Client: My target is the DNA primase TraC from Halomonadaceae: MPYDAATTIEAALVDALAARGVAGLAIRADGEVHRFDAPDKRRGNLAGWYVCPTLEVAVFGFWHTGEQQAVTLAGEHDPQAAEQARQAAERARRERLARREQEHAQAAAQARQRWEHGRPPDPGHAYLKAKEVKPYGLRQQGDTLLVPLFFNGALVNLQRIAPDGGKRFLPRARLKDTASLVGRLAGAGRVYLAEGWATAATLHEATGHPVVAAMTANNLATVARTLRQRLPSEVAITVAADNDQNTPGNPGITAAREAAQAIHADLTWPRFPCVGCACSDFNDLARCQQEGGT

My starting design is an 88-residue minibinder: MKIEEFLEEIEKHFGEKEFKKNENYKKVLEKLAGEIAKVLAIPGTAEEIIEEIKELFEEAAEEVDDEEIVNLFFKKMPFIIKLAEEAV

The predicted pose of the binder on its target:
């Protein structure tokens, strides 16, 4: 239909790009950013880009000019076009989140399977020797240590630690708001909250208190709130920060300070006697003096 | 801030060395940048946009199995959120 609005977002985008001198593209309305040559630059320039966030909306632009333009399926600018785009985006977001929850369930099943087949960890494992800690609450599969990650009391993820110290989570498994425990929470008068498992193990050995490892800096505040809600008010909580002294903004202390402020907890971080060192966490502190001495 | 400028900052901010070390990391970062571009192209409140960008970072971190790369994503996330706040 020569005067009709486009019937697909691909056709609408082709028409809009043609108005800019761009022809011959096979549009992929797959939600991904795609690059193409801008017509006013040398071949192979890839200065143009497009994305189809929904089957009803596309955006394209050019890096070198800063131009961008939204394209809608209606074929004319309609006051409802923006609202239709918002509704389509909200449907797409809900579908994405539902798929994510399905992936979490599949990964949690894999985590439980690997955990159930895990064996007692070898205390001589190279990672445990390098970190000088005992394998609290771990299991082992082959030469890989398994650190269990829990969400709402369920095992949902694993951190797998290779002998060379390489650490990996399960792909597409839940990571947000997960934690691992070193020691026992029952009957404790004080609990530490740390980021990494090895740091938690070090703190547990040094203090005798249970330590919760939030496993990422992003989890510290949420895990802190959960601990405060579930523990009796008389149980003291201390956030033990990584001191990222060599990283601008010190993300470790920044994240830990936010977590401590959220629940009015104590905050501490390691102070290093070494000068110019790469040390950042309490496990490093326990070992840092030996690296500086002969 | 324009979407193009935002995407350029994401690519610059995540460092080329980590990009080159891991092909899966590169693919995840490209997907993340594309998903953020979609969020920014559609009208919404600053709060809605920021929350969805946080969700996208969380999903990207879950697609990467290497802890160093997961930590890198979360160390960079506050900077990207600040850029997004300035864009809306």
């Amino acid at each position: 239909m020569p005067y009709d609005a486009a019937t697909t977002i691909e056709a609408a985008l082709v028409d809009a790009l043609a108005a800019r001198g761009v022809a011959g593209l096979a549009i992929r309305a797959d939600g991904e950013v795609h690059r193409f040559d801008a017509p006013d630059k040398r071949r192979g320039n890839l200065a143009g880009w497009y994305v189809c966030p929904t089957l009803e909306v596309a955006v394209f632009g050019f890096w070198h000019t800063g131009e961008q333009q939204a394209v809608t399926l209606a074929g004319e600018h309609d006051p409802q076009a923006a609202e239709q785009a918002r509704q389509a985006a909200e449907r797409a977001r809900r579908e994405r989140l539902a798929r994510r929850e399905q992936e979490h369930a599949q990964a949690a099943a894999q985590a439980r399977q690997r955990w159930e087949h895990g064996r007692p960890p070898d205390p001589g494992h190279a990672y445990l020797k390098a970190k000088e800690v005992k394998p609290y609450g771990l299991r082992q599969q082959g030469d890989t240590l398994l650190v269990p990650l829990f969400f709402n009391g369920a095992l949902v993820n694993l951190q797998r630690i290779a002998p060379d110290g390489g650490k990996r989570f399960l792909p597409r498994a839940r990571l947000k708001d997960t934690a691992s425990l070193v020691g026992r929470l029952a009957g404790a008068g004080r609990v530490y909250l740390a980021e990494g498992w090895a740091t938690a193990a070090t703190l547990h050995e040094a203090t005798g208190h249970p330590v919760v490892a939030a496993m990422t800096a992003n989890n510290l505040a949420t895990v802190a709130r959960t601990l405060r809600q579930r523990l009796p008010s008389e149980v003291a909580i201390t956030v033990a920060a990584d001191n990222d002294q060599n990283t601008p903004g010190n993300p470790g202390i920044t994240a830990a300070r936010e977590a401590a402020q959220a629940i009015h907890a104590d905050l501490t971080w390691p102070r290093f006697p070494c000068v110019g060192c790469a040390c950042s966490d309490f496990n490093d502190l326990a070992r840092c003096q030996q690296e500086g001495g002969t | 801030m324009k979407i193009e400028e935002f995407l350029e900052e994401i690519e610059k901010h995540f460092g080329e060395k980590e990009f080159k070390k891991n092909e899966n990391y590169k693919k995840v970062l490209e997907k993340l940048a594309g998903e953020i571009a979609k969020v920014l192209a559609i009208p919404g409140t600053a709060e809605e946009i920021i929350e969805e960008i946080k969700e996208l970072f969380e999903e990207a971190a879950e697609e990467v199995d290497d802890e160093e790369i997961v930590n890198l994503f979360f160390k960079k996330m506050p900077f990207i959120i600040k850029l997004a706040e300035e864009a809306v």

What does the site look like?

Consultant: Much of it is basic. Target R93, R96 and R100 face glutamates on binder helix 4, while target K167, R168 and F169 meet the following loop and helix 5. Binder helices 1 and 3 cover a more hydrophobic patch around target V33, W49 and W63. All structures and outcomes here are computed predictions, not measurements.

Client: Is A41F+E62F a gain-of-affinity change?

Consultant: No, predicted affinity falls sharply. Originally, A41 on helix 3 rests against target V59, and E62 on helix 4 bonds with target R100, H104 and the R172 backbone. Phenylalanine could crowd the first site and cannot replace the charge at the second, but the variant has no reliable modelled placement to check. The starting design remains our template.

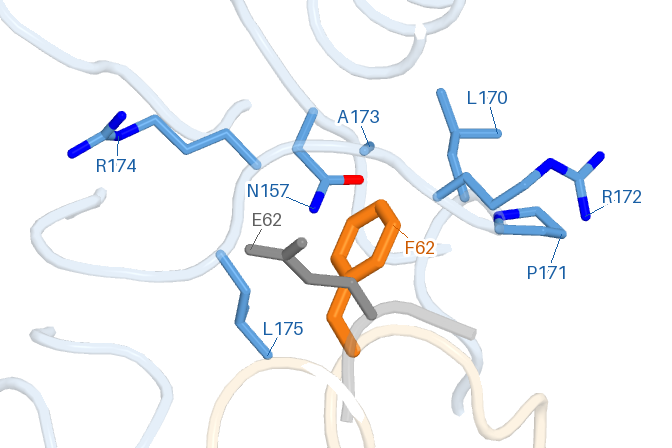
E62F is overlaid on the earlier pose near target R172, A173 and L175, with the old side chain gray, the new one orange and target residues blue. Here and below, any dashes link polar atoms that lie close in one sampled model; only those that persist from model to model count as bonds in the text.

Client: Does E8H+K38D lose affinity?

Consultant: No, predicted affinity is preserved, and the template stays. Position 8 on helix 1 has no lasting target contact either way. Position 38 on helix 3 trades target V51 for V33, apparently tolerating the charge reversal.

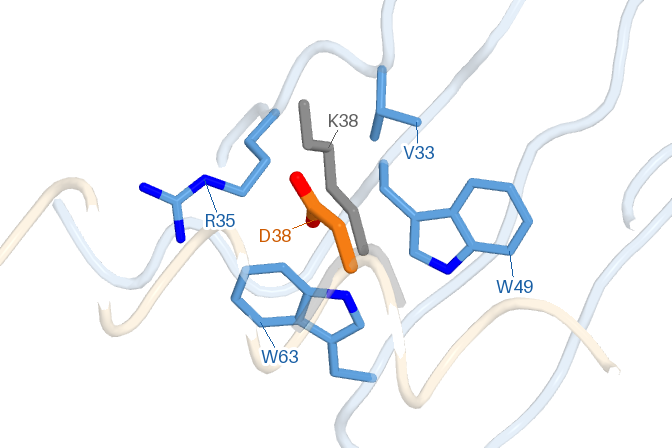
K38D is shown near target V33 and R35, with the old binder overlaid on the new pose.

Client: Is G34Q+A37M expected to increase affinity?

Consultant: Yes, an increase is expected, and this becomes the template. These helix 3 positions previously offered almost no contact. Now Q34 lies against target E32 and V33, hydrogen-bonding to the V33 backbone, while M37 reaches target V33, R35 and W63. Binder L40 also meets W63. The longer side chains probably fill unused space.

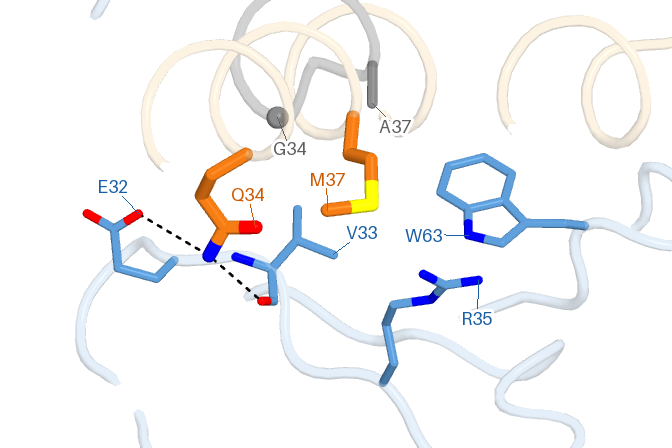
G34Q+A37M is shown with target E32, V33, R35 and W63.

Client: Is weaker binding expected from A41W+E59W?

Consultant: Yes, weaker binding is predicted. In this template A41 nestles against target W49, whereas W41 only grazes target Q68. On helix 4, W59 gives up the salt bridge to target R96. Either loss could matter.

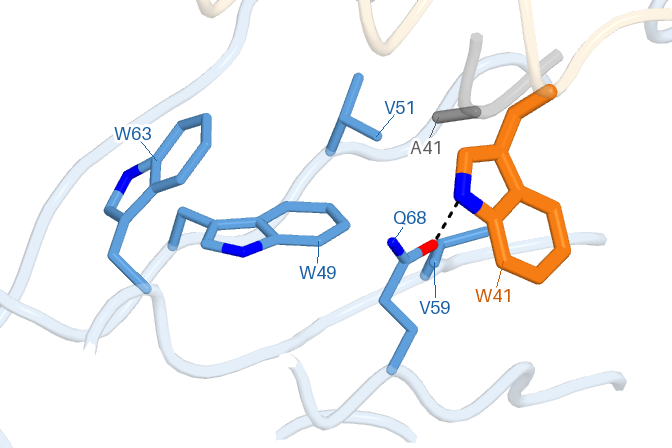
A41W is shown with target W49, W63 and Q68.

Client: Does Y25F+E59R gain affinity?

Consultant: No, computed affinity drops greatly. Y25 on helix 3 had only a glancing contact with target R168 to lose. R59 pairs with target E103 but abandons R96 and R100, and a positive charge probably sits poorly beside those arginines.

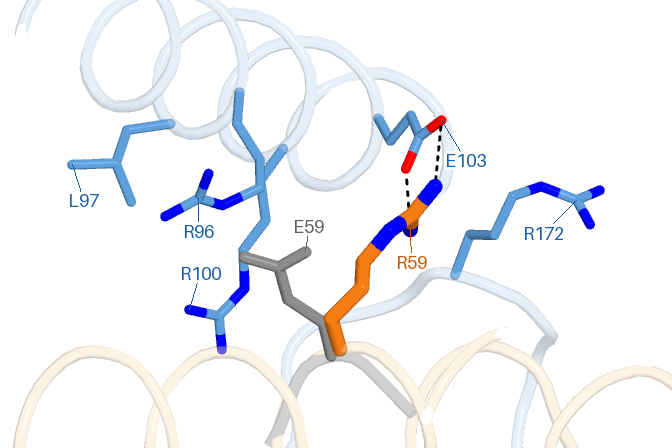
E59R is shown with target R96, R100 and E103.

Client: Does P43Y+F74G lose affinity?

Consultant: No, modelled affinity holds, and the template is unchanged. Loop residue 43 exchanges target Q68 for A89 and R93, while G74 on helix 5 gives up packing against target T216 and N218. Both mutations may be harmless, or they may offset each other.

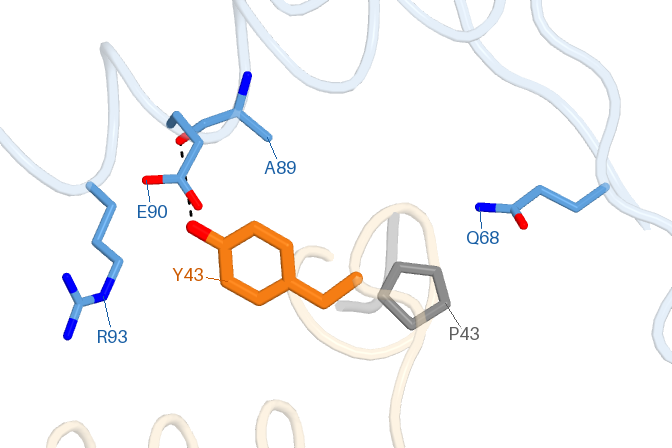
P43Y is shown with target Q68, A89 and R93.

Client: Should we expect higher affinity from A41Y+F74T?

Consultant: No, a decrease is expected. T74 keeps the same target neighbors, and Y41 touches target W49, W63 and Q68. However, binder L40 loses target W63, and binder E4 loses target K41 and H64. Bulk at 41 may disturb the surrounding fit.

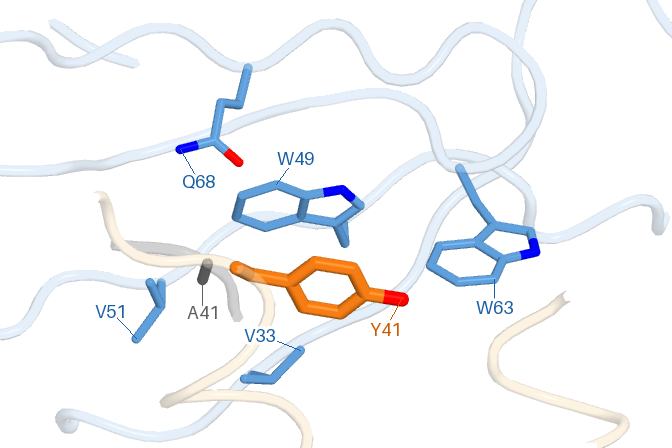
A41Y is shown with target W49, W63 and Q68.

Client: Would I42W+G44D be expected to bind less well than the template?

Consultant: Yes, much weaker binding is predicted. Loop residue I42 fits among target P53, V59, A85 and A89, and tryptophan retains only A89, suggesting it is too large. Position 44 makes no steady contact, though replacing glycine could strain the loop.

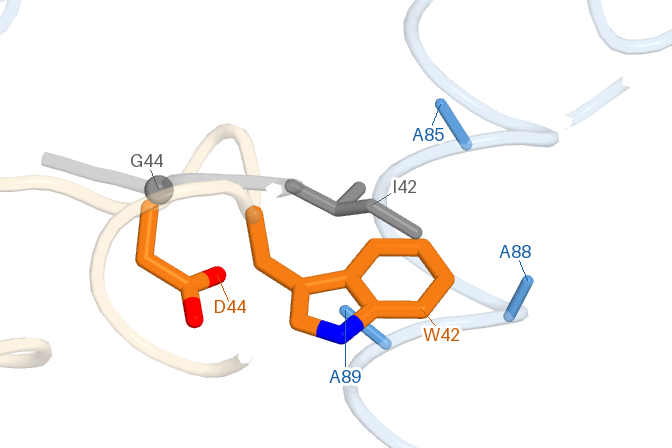
I42W+G44D is shown near target A85 and A89, with the old binder overlaid on the new pose.

Client: Is E62Q+N71S a gain-of-affinity change?

Consultant: No, it reduces predicted affinity. Q62 keeps the hydrogen bonds to target H104 and R172 but loses packing and the R100 salt bridge. N71 on helix 5 only brushed target E195, so the missing charge is the likelier cause.

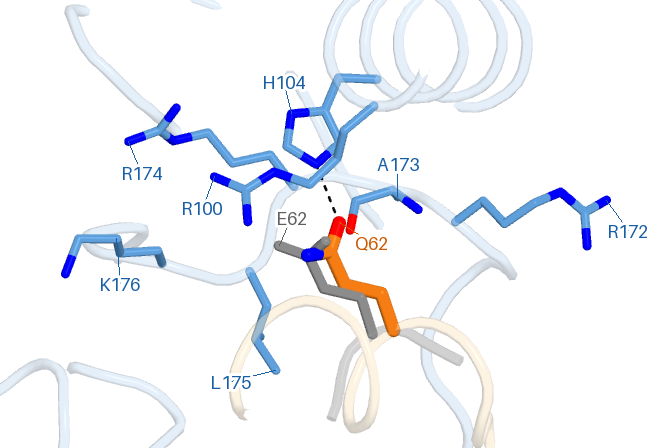
E62Q is shown with target R100, H104 and R172.

Client: Does Q34S+E58D cost affinity?

Consultant: No, predicted affinity is similar, so we keep the template. S34 loses the contacts with target V33, hinting that they are dispensable. On helix 4, the shorter D58 still pairs with target K176, though no longer with R100.

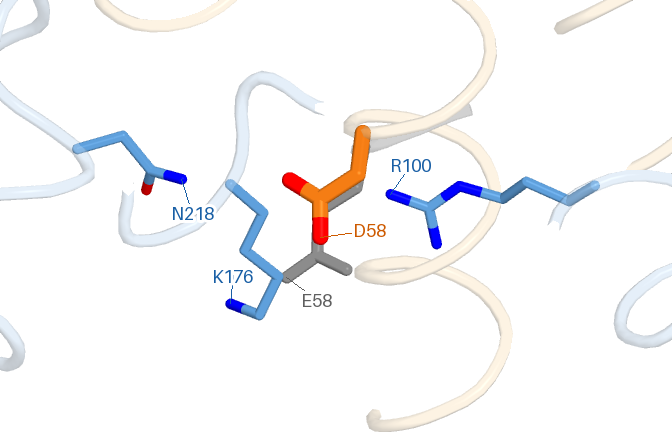
E58D is shown with target R100 and K176.

Client: Is L40A+E59S expected to raise affinity?

Consultant: No, it is expected to lower it. Trimming L40 on helix 3 removes its contact with target W63, and S59 cannot form the salt bridge to target R96. The hydrophobic and electrostatic losses cannot be separated here.

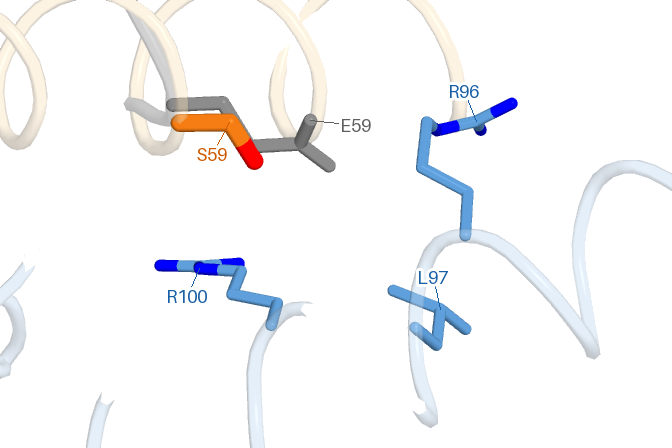
E59S is shown with target R96 and R100.

Client: Would poorer binding be expected with I3F+E62S?

Consultant: Yes, far poorer binding is predicted. S62 keeps just the backbone hydrogen bond to target R172, probably being too short to reach R100 and H104. On helix 1, residue 3 shifts from target W63 to R35, which may also hurt.

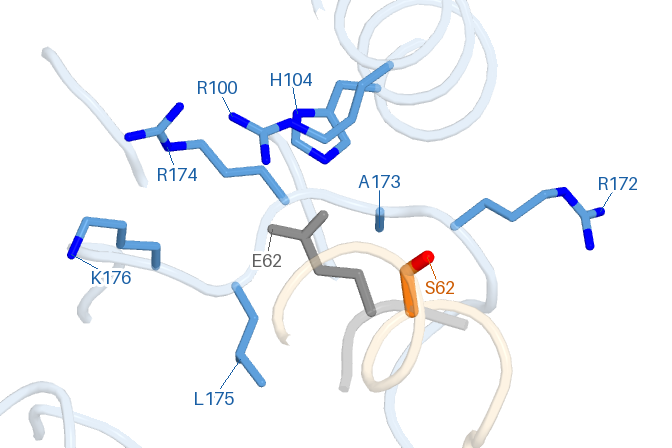
E62S is shown with target R100, H104 and R172.

Client: Does P43Y+D65E bring an affinity gain?

Consultant: No, computed affinity is essentially unchanged, and neither mutation is kept. Y43 again meets target R93. Loop residue 65 switches its salt bridge from target R168 to R160 and preserves its backbone bond to F169, so either acid seems acceptable.

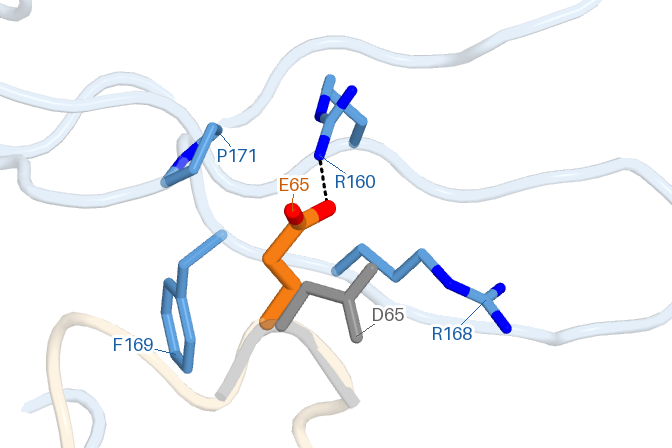
D65E is shown with target R160, R168 and F169.

Client: Does the Q34E+E67D variant lose affinity?

Consultant: Yes, a loss is predicted. D67 on helix 5 retains the contacts with target Q159, K167 and F169, whereas E34 disengages. Since serine is tolerated at 34, lost contact alone explains little, and repulsion from target E32 is a plausible addition.

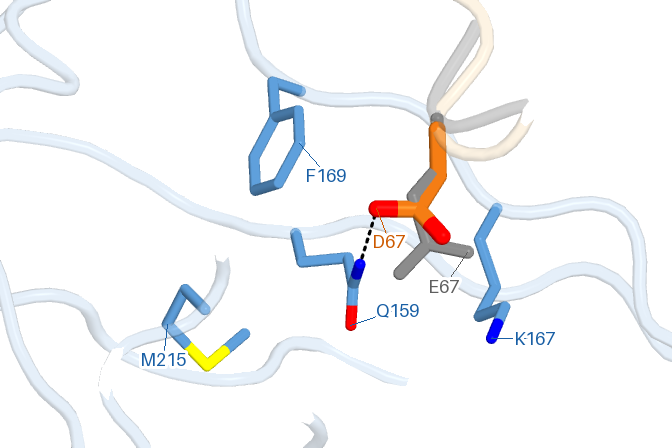
E67D is shown with target Q159, K167 and F169.

Client: Is I3K+Q34S expected to increase affinity?

Consultant: No, little change is expected, and the template stands. K3 lies against target W63 as isoleucine did, presumably using its hydrocarbon stem. S34 replaces the hydrogen bond to target V33 with one to E32.

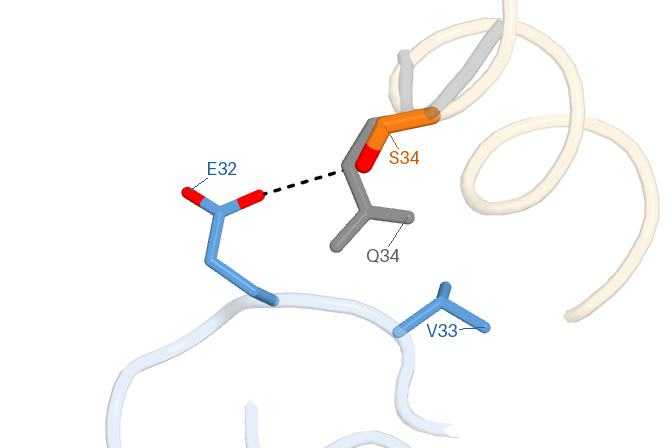
Q34S is shown with target E32 and V33.

Client: Is weaker binding expected from M1S+P78N?

Consultant: No, better binding is predicted, making this the new template. Neither original residue had a steady target contact. At the N-terminus, S1 hydrogen-bonds to the target W63 backbone and touches H64. On helix 5, N78 hydrogen-bonds to target N218. Binder E63 also gains a salt bridge to target R172, so the benefit may have several sources.

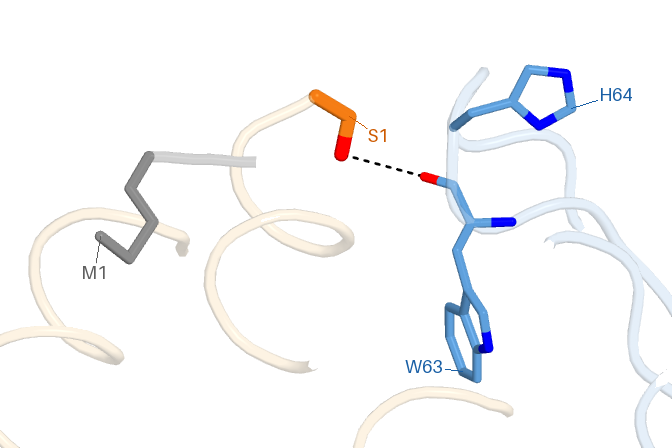
M1S is shown near target W63 and H64, with the old binder overlaid on the new pose.

Client: Is I3K+N71Q a gain-of-affinity change?

Consultant: No, predicted affinity stays level, and the template is retained. K3 maintains contact with target W63. Q71 reaches further than asparagine, hydrogen-bonding to target E195 and meeting T216, but binder E67 loses its bond to target Q159, perhaps cancelling any benefit.

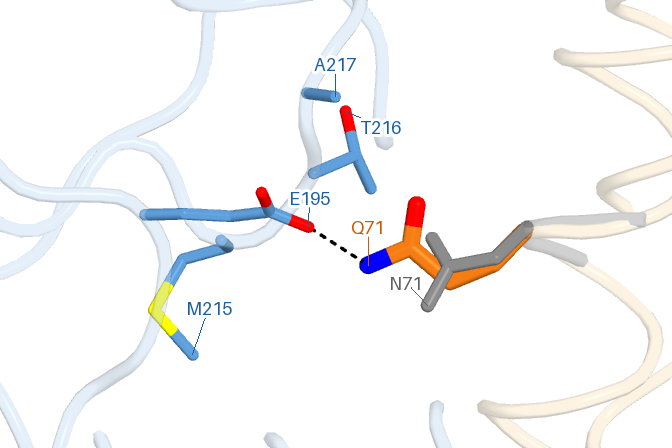
N71Q is shown with target E195 and T216.

Client: Which design comes out best?

Consultant: The one carrying M1S+G34Q+A37M+P78N, predicted to bind far better than the start: SKIEEFLEEIEKHFGEKEFKKNENYKKVLEKLAQEIMKVLAIPGTAEEIIEEIKELFEEAAEEVDDEEIVNLFFKKMNFIIKLAEEAV

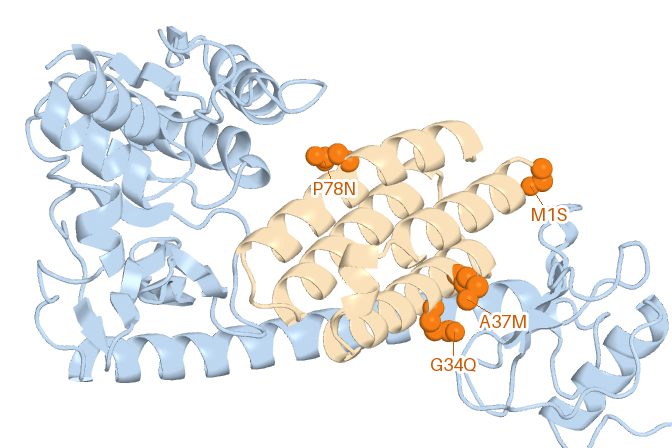
The final complex is shown with the target pale blue, the binder pale orange and side chains that differ from the start as orange spheres.

Client: What does this target want from a binder?

Consultant: The predictions favor an acidic helix 4 facing the target's arginines, especially binder E59 against target R96 and binder E62 against target R100 and H104. Every variant replacing either glutamate fares worse, although each carries a second mutation. Acids at binder 65 and 67 extend the charge pairing along target K167 to F169.

Around the hydrophobic patch, they favor a small A41, a branched I42, and L40 and M37 against target W63. Neutral polar residues suit binder positions 1, 34 and 78, where they add hydrogen bonds. Positions 3, 43 and 74 appear to allow some variation.

They argue against aromatic bulk at binder 41 or 42, removing the negative charge at 59 or 62, and placing an acid at 34 beside target E32.